The target is a PAAR domain-containing protein from Enterobacterales, or possibly one domain of it. Its site spans strands and loops, and the binder is an antibody Fv.

Target sequence: MRKIIVKSSPTSTGGKVLEGIETITIDGFGTTLIGMQASCPACLKRVGNIVAKGPHQQFIKGIPIALEGDVVACGCPEGANVLMPLTSRVGVK

Starting design: VH: EVQLVQSGAEVKKPGSSVKVSCKASGYDSEYDPFHWVRQAPGQGLEWIGEIYPFNGNTKYNQKFKDRATLTVDKSTSTAYMELSSLRSEDTAVYYCARFDIERRILGFAVWGQGTLVTVSS VL: DIQMTQSPSSVSASVGDRVTITCKASQSIEDLRAWYQQKPGKSPKLLIYKGSNLASGVPSRFSDSGSGTDFTLTISSLQPEDFATYFCQQLNEEPVTFGGGTKVEIK

The predicted pose of the binder on its target:
């Protein structure tokens, strides 16, 4: 089961998802679509588009939603910068 | 808007160390590196290094690698640059600077006001 | 390290003149470059980033043109407030490096 990606979701190279639909939220964070952008601190391009990896079956206005495991087309080697699910830090002691 | 406020001017003796602070206020992102740049009197700009607040990773200009130490306190959004073994040629204005990754501004969009460090005996 | 060679080192011009400042990188930096304006006693101010993107609040008389190695900042009609020193910068390789600067003086 692949988790849905939202704005502020981390990436495997230490970046974060920069975009989400403000009116369609999960836990207050905008849902991210394929083609939206994420940052990458590991390469000098610093930003890249989110590209689908594997099948996608959830769409908003014909655009696939971004899922855990989708990739960022930044300056890193292809496939190296992977979207990860957002983890809450609130309330854990 | 993000603002960067630096600590005040310092007068140091040769051989000592200086630690300059840079506090980010307004919107702040741990996913935006703090960069440090210096400008000696009548000279150009020289990059010292960067620190990434999210994970603390640093990158240094090799010229400064043995003498500069960059740190960050994420809880206060404050970056620190420490330069040791000071010499007279280290007299400069020291700036912190940041991109604005949220707005995709891939250049130093925000600068601190600068900190004059004077090294003299 | 990528060397940034900036010319001229200074220029004297009149209000309304077209001023050009050239920067050459020792190897291609693609569009990963920026231009800054610095007035005496002040921090640098971003003018242009990533090729030809104009920073917020920067007048349209400022523009960038060029290739991955040779770029030009143009001030199409010099204004009195444009008296400053200008720096190019590359962001394609670490250490990030700056041009030596161009001082623009109003006649």
């Amino acid at each position: 089961m692949r988790k849905i990606i939202v704005k502020s979701s981390p990436t495997s190279t230490g970046g974060k998802v920069l975009e989400g639909i403000e009116t369609i939220t999960i836990d207050g964070f905008g849902t991210t679509l394929i083609g939206m952008q994420a940052s990458c601190p590991a390469c000098l391009k610093r930003v890249g588009n989110i590209v689908a990896k594997g099948p996608h079956q959830q769409f908003i206005k014909g655009i696939p939603i971004a899922l855990e495991g989708d990739v960022v087309a930044c300056g890193c080697p292809e496939g190296a910068n992977v979207l990860m699910p957002l983890t809450s830090r609130v309330g854990v002691k | 808007e993000v603002q960067l406020v630096q600590s005040g001017a310092e007068v140091k003796k040769p051989g000592s160390s200086v630690k300059v602070s840079c506090k980010a206020s307004g919107y702040d992102s741990e996913y935006d590196p703090f960069h440090w740049v210096r400008q000696a009197p009548g000279q150009g700009l020289e990059w010292i290094g960067e620190i990434y607040p999210f994970n603390g990773n640093t990158k240094y200009n090799q010229k400064f690698k043995d003498r500069a130490t960059l740190t960050v306190d994420k809880s206060t959004s404050t970056a620190y640059m420490e330069l040791s073994s000071l010499r007279s040629e280290d007299t400069a204005v020291y700036y912190c600077a940041r991109f604005d990754i949220e707005r995709r501004i891939l250049g130093f969009a925000v600068w601190g006001q600068g900190t004059l460090v004077t090294v003299s005996s | 390290d990528i060397q940034m060679t900036q010319s001229p080192s200074s220029v004297s011009a009149s209000v309304g003149d077209r001023v050009t400042i050239t920067c050459k990188a020792s190897q291609s930096i693609e569009d990963l470059r920026a231009w800054y304006q610095q007035k005496p006693g002040k921090s640098p101010k971003l003018l242009i980033y990533k090729g030809s993107n104009l920073a917020s609040g920067v007048p349209s008389r400022f523009s960038d043109s060029g290739s991955g190695t040779d770029f030009t900042l143009t001030i199409s009609s010099l204004q009195p407030e444009d008296f400053a020193t200008y720096f190019c910068q590359q962001l394609n390789e670490e250490p990030v490096t700056f041009g030596g600067g161009t001082k623009v003086e109003i006649k």

The site takes in Lys7, Gly14 to Lys16, Leu18, Glu19, Gln37, Ser39 and Pro41 to Val47. Binder residues are marked VH or VL, unmarked ones belong to the target, and numbering is sequential along each chain. All structures and binding effects were computed rather than measured, and may be mistaken.

The first variant put histidine in place of VH Phe99, which lay against Arg46, and tyrosine in place of VL Glu94, which touched Leu44. The predicted consequence for binding was a gain. Both new residues hydrogen-bonded to Arg46, and the tyrosine still met Leu44. Polar partners probably suited the arginine, and both mutations were carried forward.

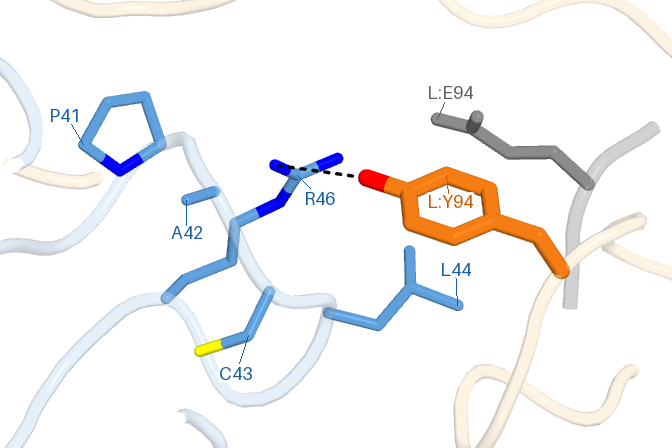
Tyrosine (orange) in place of VL Glu94 (gray), with target residues including Leu44 and Arg46 in blue. Each close-up shows one of several predicted models, with close polar atoms joined by dashes; only those that persist from model to model count as bonds in the text.

Next came serine in place of VH Glu50, a salt-bridge partner of Arg46, and aspartate in place of VL Glu30, which grazed Lys45. As a result, predicted affinity fell sharply. No reliable pose emerged, but losing the negative charge beside Arg46 was a plausible cause.

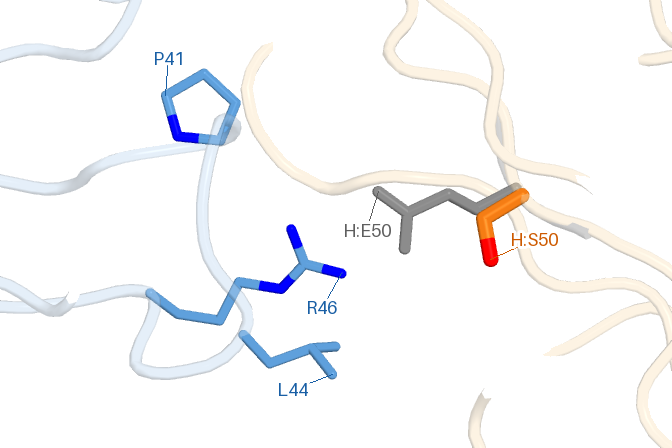
Serine in place of VH Glu50, overlaid on the earlier pose near Pro41, Leu44 and Arg46.

Phenylalanine in place of VH Arg104 was paired with histidine in place of VL Tyr94. The arginine had touched Leu18, salt-bridged Glu19 and hydrogen-bonded Gln37, while the tyrosine engaged Leu44 and Arg46. The modelled hold on the target loosened greatly. The geometry was uncertain, though phenylalanine could supply neither of the arginine's polar links.

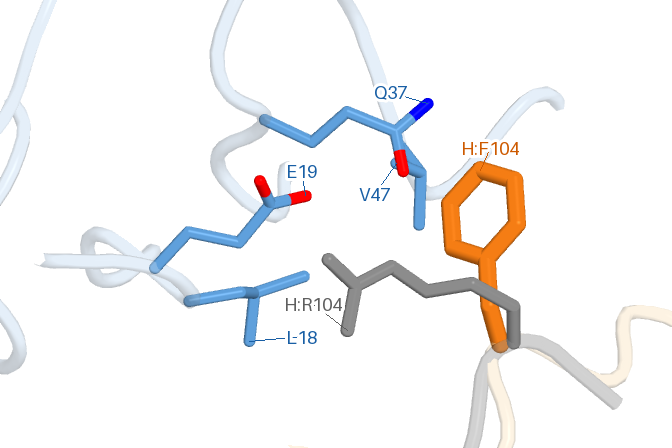
Phenylalanine in place of VH Arg104, overlaid on the earlier pose near Leu18, Glu19 and Gln37.

Another variant had arginine in place of VH Lys59 and phenylalanine in place of VL Leu91, residues that skimmed Ala42 and Leu44 respectively. Compared with the best design so far, it gave looser predicted binding. The arginine hydrogen-bonded to the Ala42 backbone, but VH Tyr52 lost its packing against Gly14 and VL Val96 left Leu44, which may have outweighed that bond.

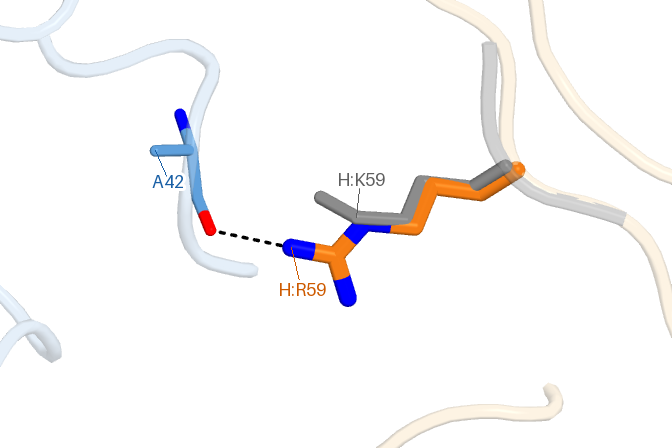
Arginine in place of VH Lys59, beside Ala42.

Lysine in place of VH Glu50, the acid paired with Arg46, came with valine in place of VH Ile101, which touched Leu18 and Arg46. Built into the best design so far, they were predicted to loosen binding severely. The complex could not be placed with confidence, but a positive charge facing Arg46 would probably repel it.

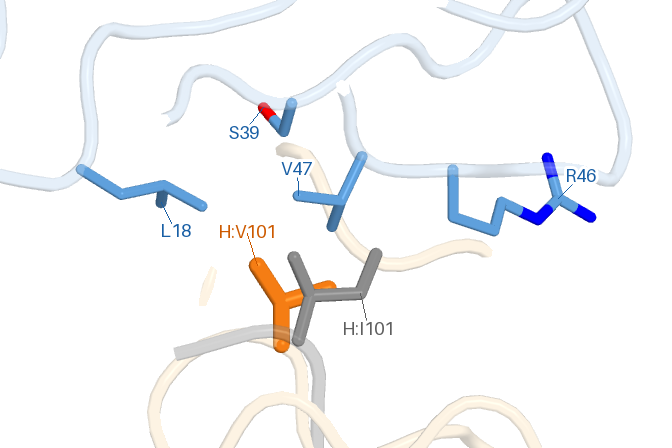
Valine in place of VH Ile101, overlaid on the earlier pose near Leu18 and Arg46.

Tryptophan in place of VH Glu50 and isoleucine in place of VL Tyr94 both replaced polar partners of Arg46, the tyrosine also touching Leu44. This variant was computed to be a far weaker binder. It had no dependable pose, and the loss of both the acid and the hydroxyl may explain the drop.

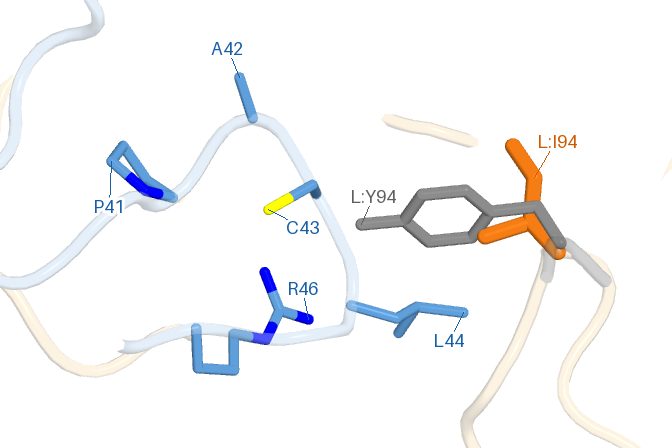
Isoleucine in place of VL Tyr94, overlaid on the earlier pose near Leu44 and Arg46.

Threonine then went in place of VH Tyr52, which touched Pro41 and bonded to the Gly14 backbone, and glutamine in place of VH Arg104, the partner of Leu18, Glu19 and Gln37. The predicted effect on complex formation was a loss. Threonine still reached Pro41, and glutamine Leu18 and Gln37, but the old hydrogen bonds and salt bridge were gone. Packing alone apparently fell short.

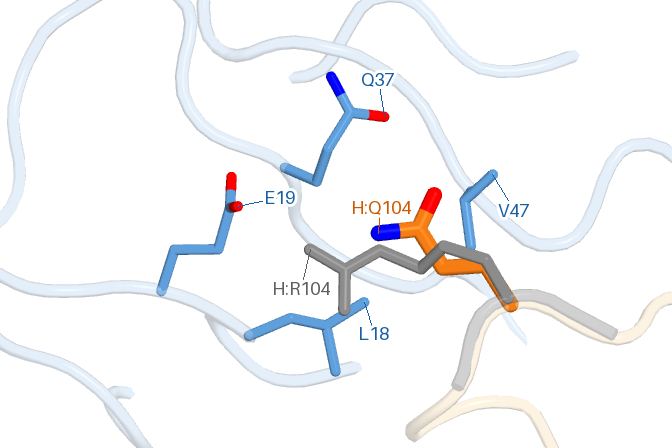
Glutamine in place of VH Arg104, with Leu18, Glu19 and Gln37.

Tryptophan in place of VH Lys59, which brushed Ala42, accompanied tyrosine in place of VL Leu32, which rested on Lys45. Predicted affinity increased, and both were kept. The tyrosine stayed against Lys45, while the tryptophan found no stable contact. An aromatic ring along the lysine's hydrocarbon stem may have helped, though the mutations were not tested separately and VH Tyr52 also shifted toward Thr13 and Ala42.

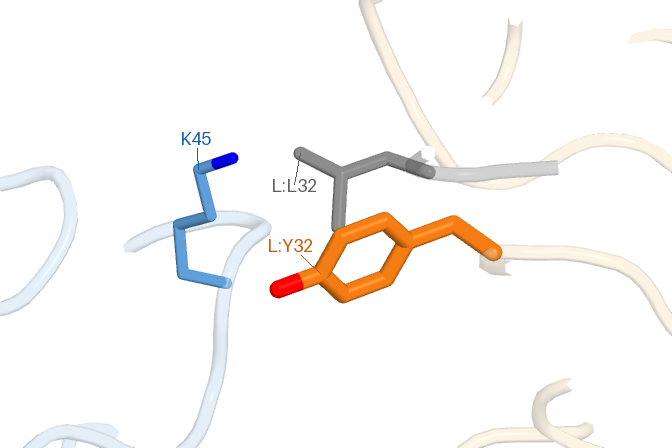
Tyrosine in place of VL Leu32, beside Lys45.

The next variant carried valine in place of VH Tyr52, now contacting the Thr13 backbone, Pro41 and Ala42, and tryptophan in place of VL Asn92, at the edge of Leu44 and Lys45. The binder's modelled grip loosened. Tryptophan lay against Lys45, but valine kept only Pro41, so the missing backbone hydrogen bond was one likely cost.

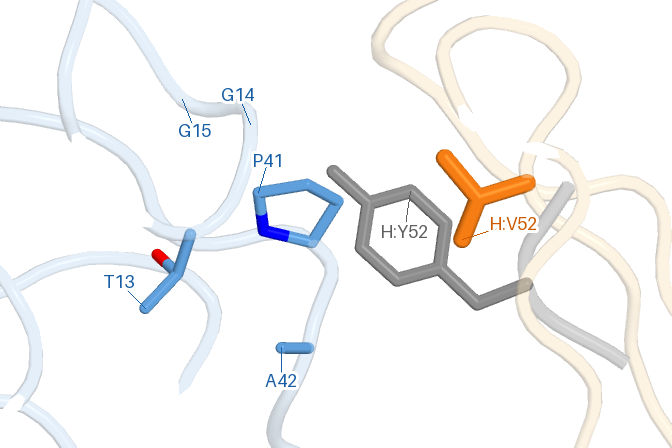
Valine in place of VH Tyr52, with Thr13, Gly14, Pro41 and Ala42.

Tyrosine in place of VH Pro33, in faint contact with Pro41 and Arg46, was combined with glutamine in place of VH His99, which hydrogen-bonded Arg46. Together they produced looser computed binding. Both new residues bonded to Arg46, and the tyrosine to the Pro41 backbone too, so the local contacts did not explain the loss. VH Tyr52 did, however, let go of Thr13 and Ala42.

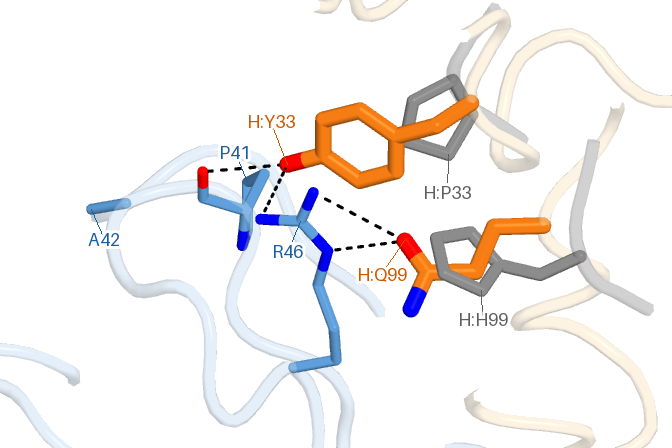
Tyrosine in place of VH Pro33 and glutamine in place of VH His99 near Pro41 and Arg46, with the old binder overlaid on the new pose.

Serine in place of VH Ile101, which lay against Pro41 and Arg46, came with lysine in place of VH Glu102, which salt-bridged Lys16. Introduced into the best design so far, they greatly weakened predicted binding. No trustworthy pose resulted, but repulsion from Lys16 and lost hydrophobic packing were both plausible.

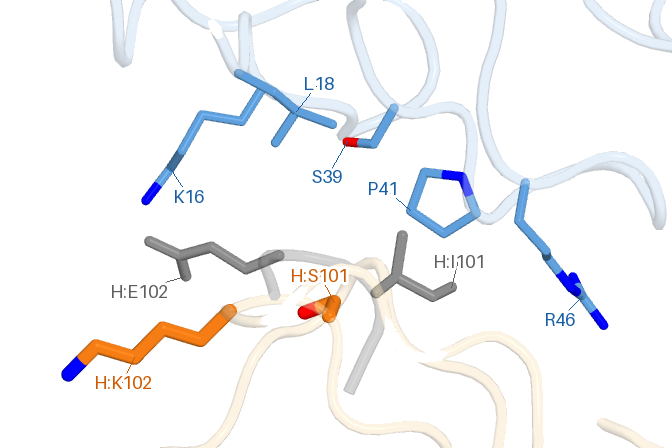
Serine in place of VH Ile101 and lysine in place of VH Glu102, overlaid on the earlier pose near Lys16, Pro41 and Arg46.

Lysine returned in place of VH Trp59, which had no lasting contact, alongside alanine in place of VL Val96, which grazed Leu44. This variant was predicted to be a stronger binder and became the best design so far. The new residues only brushed Ala42 and Leu44, so the benefit may have been indirect: VH Tyr31, VH Tyr52 and VH Ile101 regained their packing against Lys16, Gly14 and Leu18 respectively.

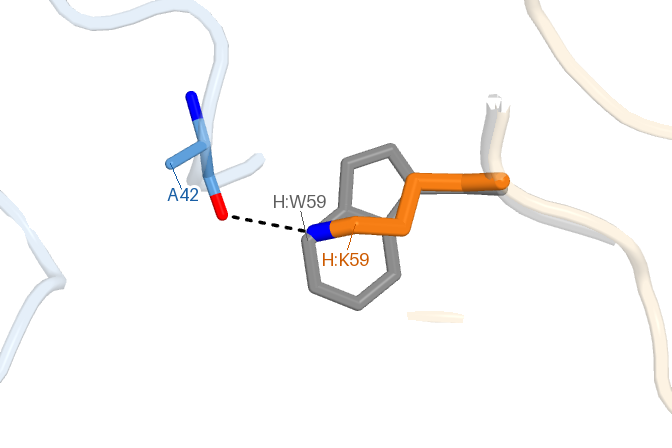
Lysine in place of VH Trp59 near Ala42, with the old binder overlaid on the new pose.

Lysine in place of VH Tyr52, which held Gly14 and Pro41, was tried with glycine in place of VL Asn92, now hydrogen-bonded to Lys45. The computed consequence was a large loss of binding. Lysine retained only Pro41 and glycine hardly reached the target, suggesting that one or both lost hydrogen bonds mattered.

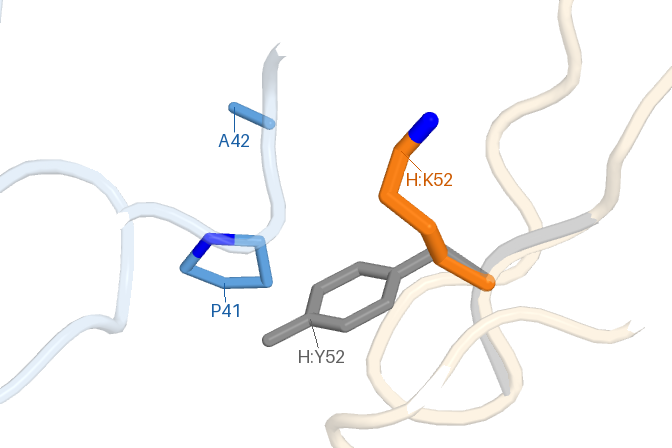
Lysine in place of VH Tyr52 near Pro41 and Ala42, with the old binder overlaid on the new pose.

Glutamate went in place of VH His35, a hydrogen-bond partner of Arg46, and leucine in place of VH Ile101, which touched Leu18. Expected affinity dropped steeply. The glutamate formed a salt bridge with Arg46, while the leucine lay against Arg46 instead of Leu18. That shift, or the cost of burying another acid alongside VH Glu50, may have outweighed the bridge.

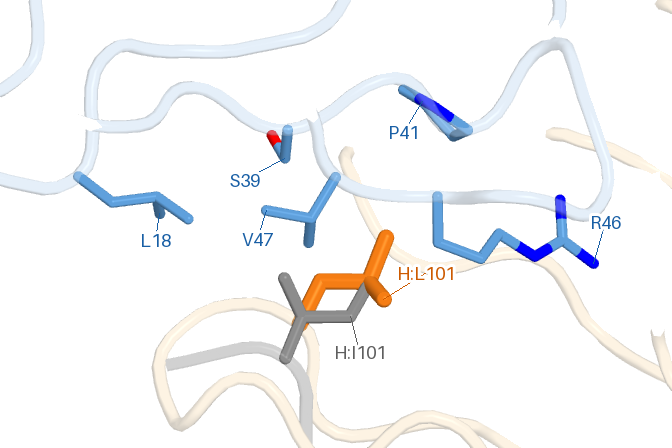
Leucine in place of VH Ile101, with Leu18, Pro41 and Arg46.

Tryptophan in place of VH Leu106, which sat against Val47, joined alanine in place of VL Tyr94, which contacted Cys43, Leu44 and Arg46. With these, the predicted hold became far looser. The pose was unresolved, but tryptophan may have crowded the interface, and alanine lacked both ring and hydroxyl.

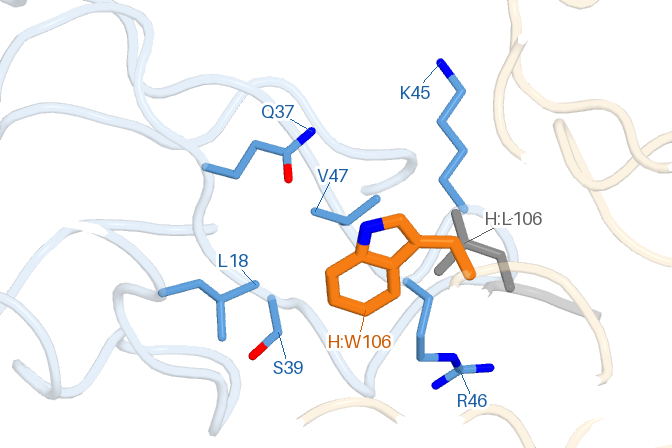
Tryptophan in place of VH Leu106, with Leu18, Arg46 and Val47.

Leucine in place of VH Pro33 and tryptophan in place of VL Glu93 changed residues that scarcely met Arg46 and Leu44 respectively. Predicted binding was about equivalent, and they were not kept. Leucine nestled against Pro41 and Arg46 while tryptophan stayed peripheral. The added packing was perhaps offset by VH His35 losing its bond to Arg46.

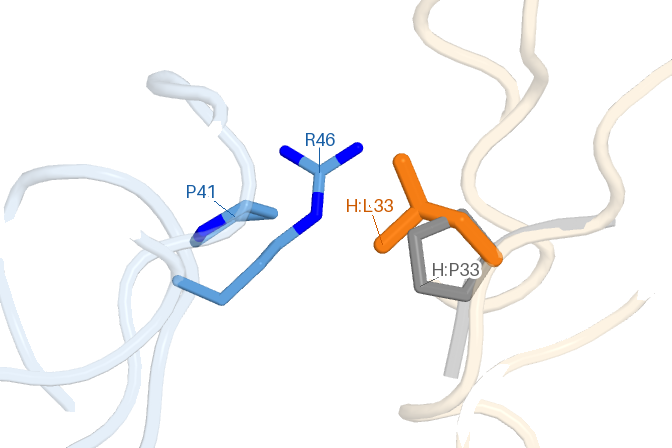
Leucine in place of VH Pro33, with Pro41 and Arg46.

The best design overall differed from the start by VH His99, VL Tyr32, VL Tyr94 and VL Ala96, and was predicted to bind far better.

Final design: VH: EVQLVQSGAEVKKPGSSVKVSCKASGYDSEYDPFHWVRQAPGQGLEWIGEIYPFNGNTKYNQKFKDRATLTVDKSTSTAYMELSSLRSEDTAVYYCARHDIERRILGFAVWGQGTLVTVSS VL: DIQMTQSPSSVSASVGDRVTITCKASQSIEDYRAWYQQKPGKSPKLLIYKGSNLASGVPSRFSDSGSGTDFTLTISSLQPEDFATYFCQQLNEYPATFGGGTKVEIK

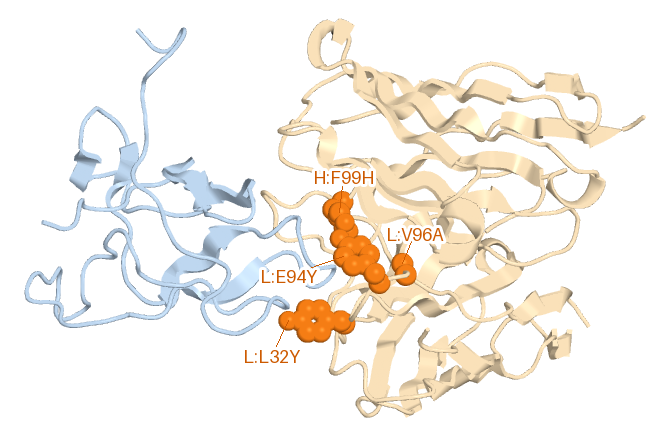
The final complex, with the target pale blue, the binder pale orange and side chains that differ from the start as orange spheres.

For this target, the predictions favor surrounding Arg46 with an acid at VH Glu50 and hydrogen-bonding side chains at VH His35, VH His99 and VL Tyr94. They also favor complementary charges elsewhere: VH Glu102 for Lys7 and Lys16, VH Arg104 for Glu19, and VL Glu30 for Lys45, supported by VL Tyr32 and VL Asn92. VH Tyr52 offers a ring for Pro41 and a hydrogen bond to the Gly14 backbone, while aliphatic VH Ile101 and VH Leu106 cover Leu18 and Val47.

Because mutations came in pairs, each position's role remains an inference. The predictions argue against removing or reversing those charges, shrinking VH Tyr52 or VL Tyr94, and adding a new bond at the expense of existing contacts.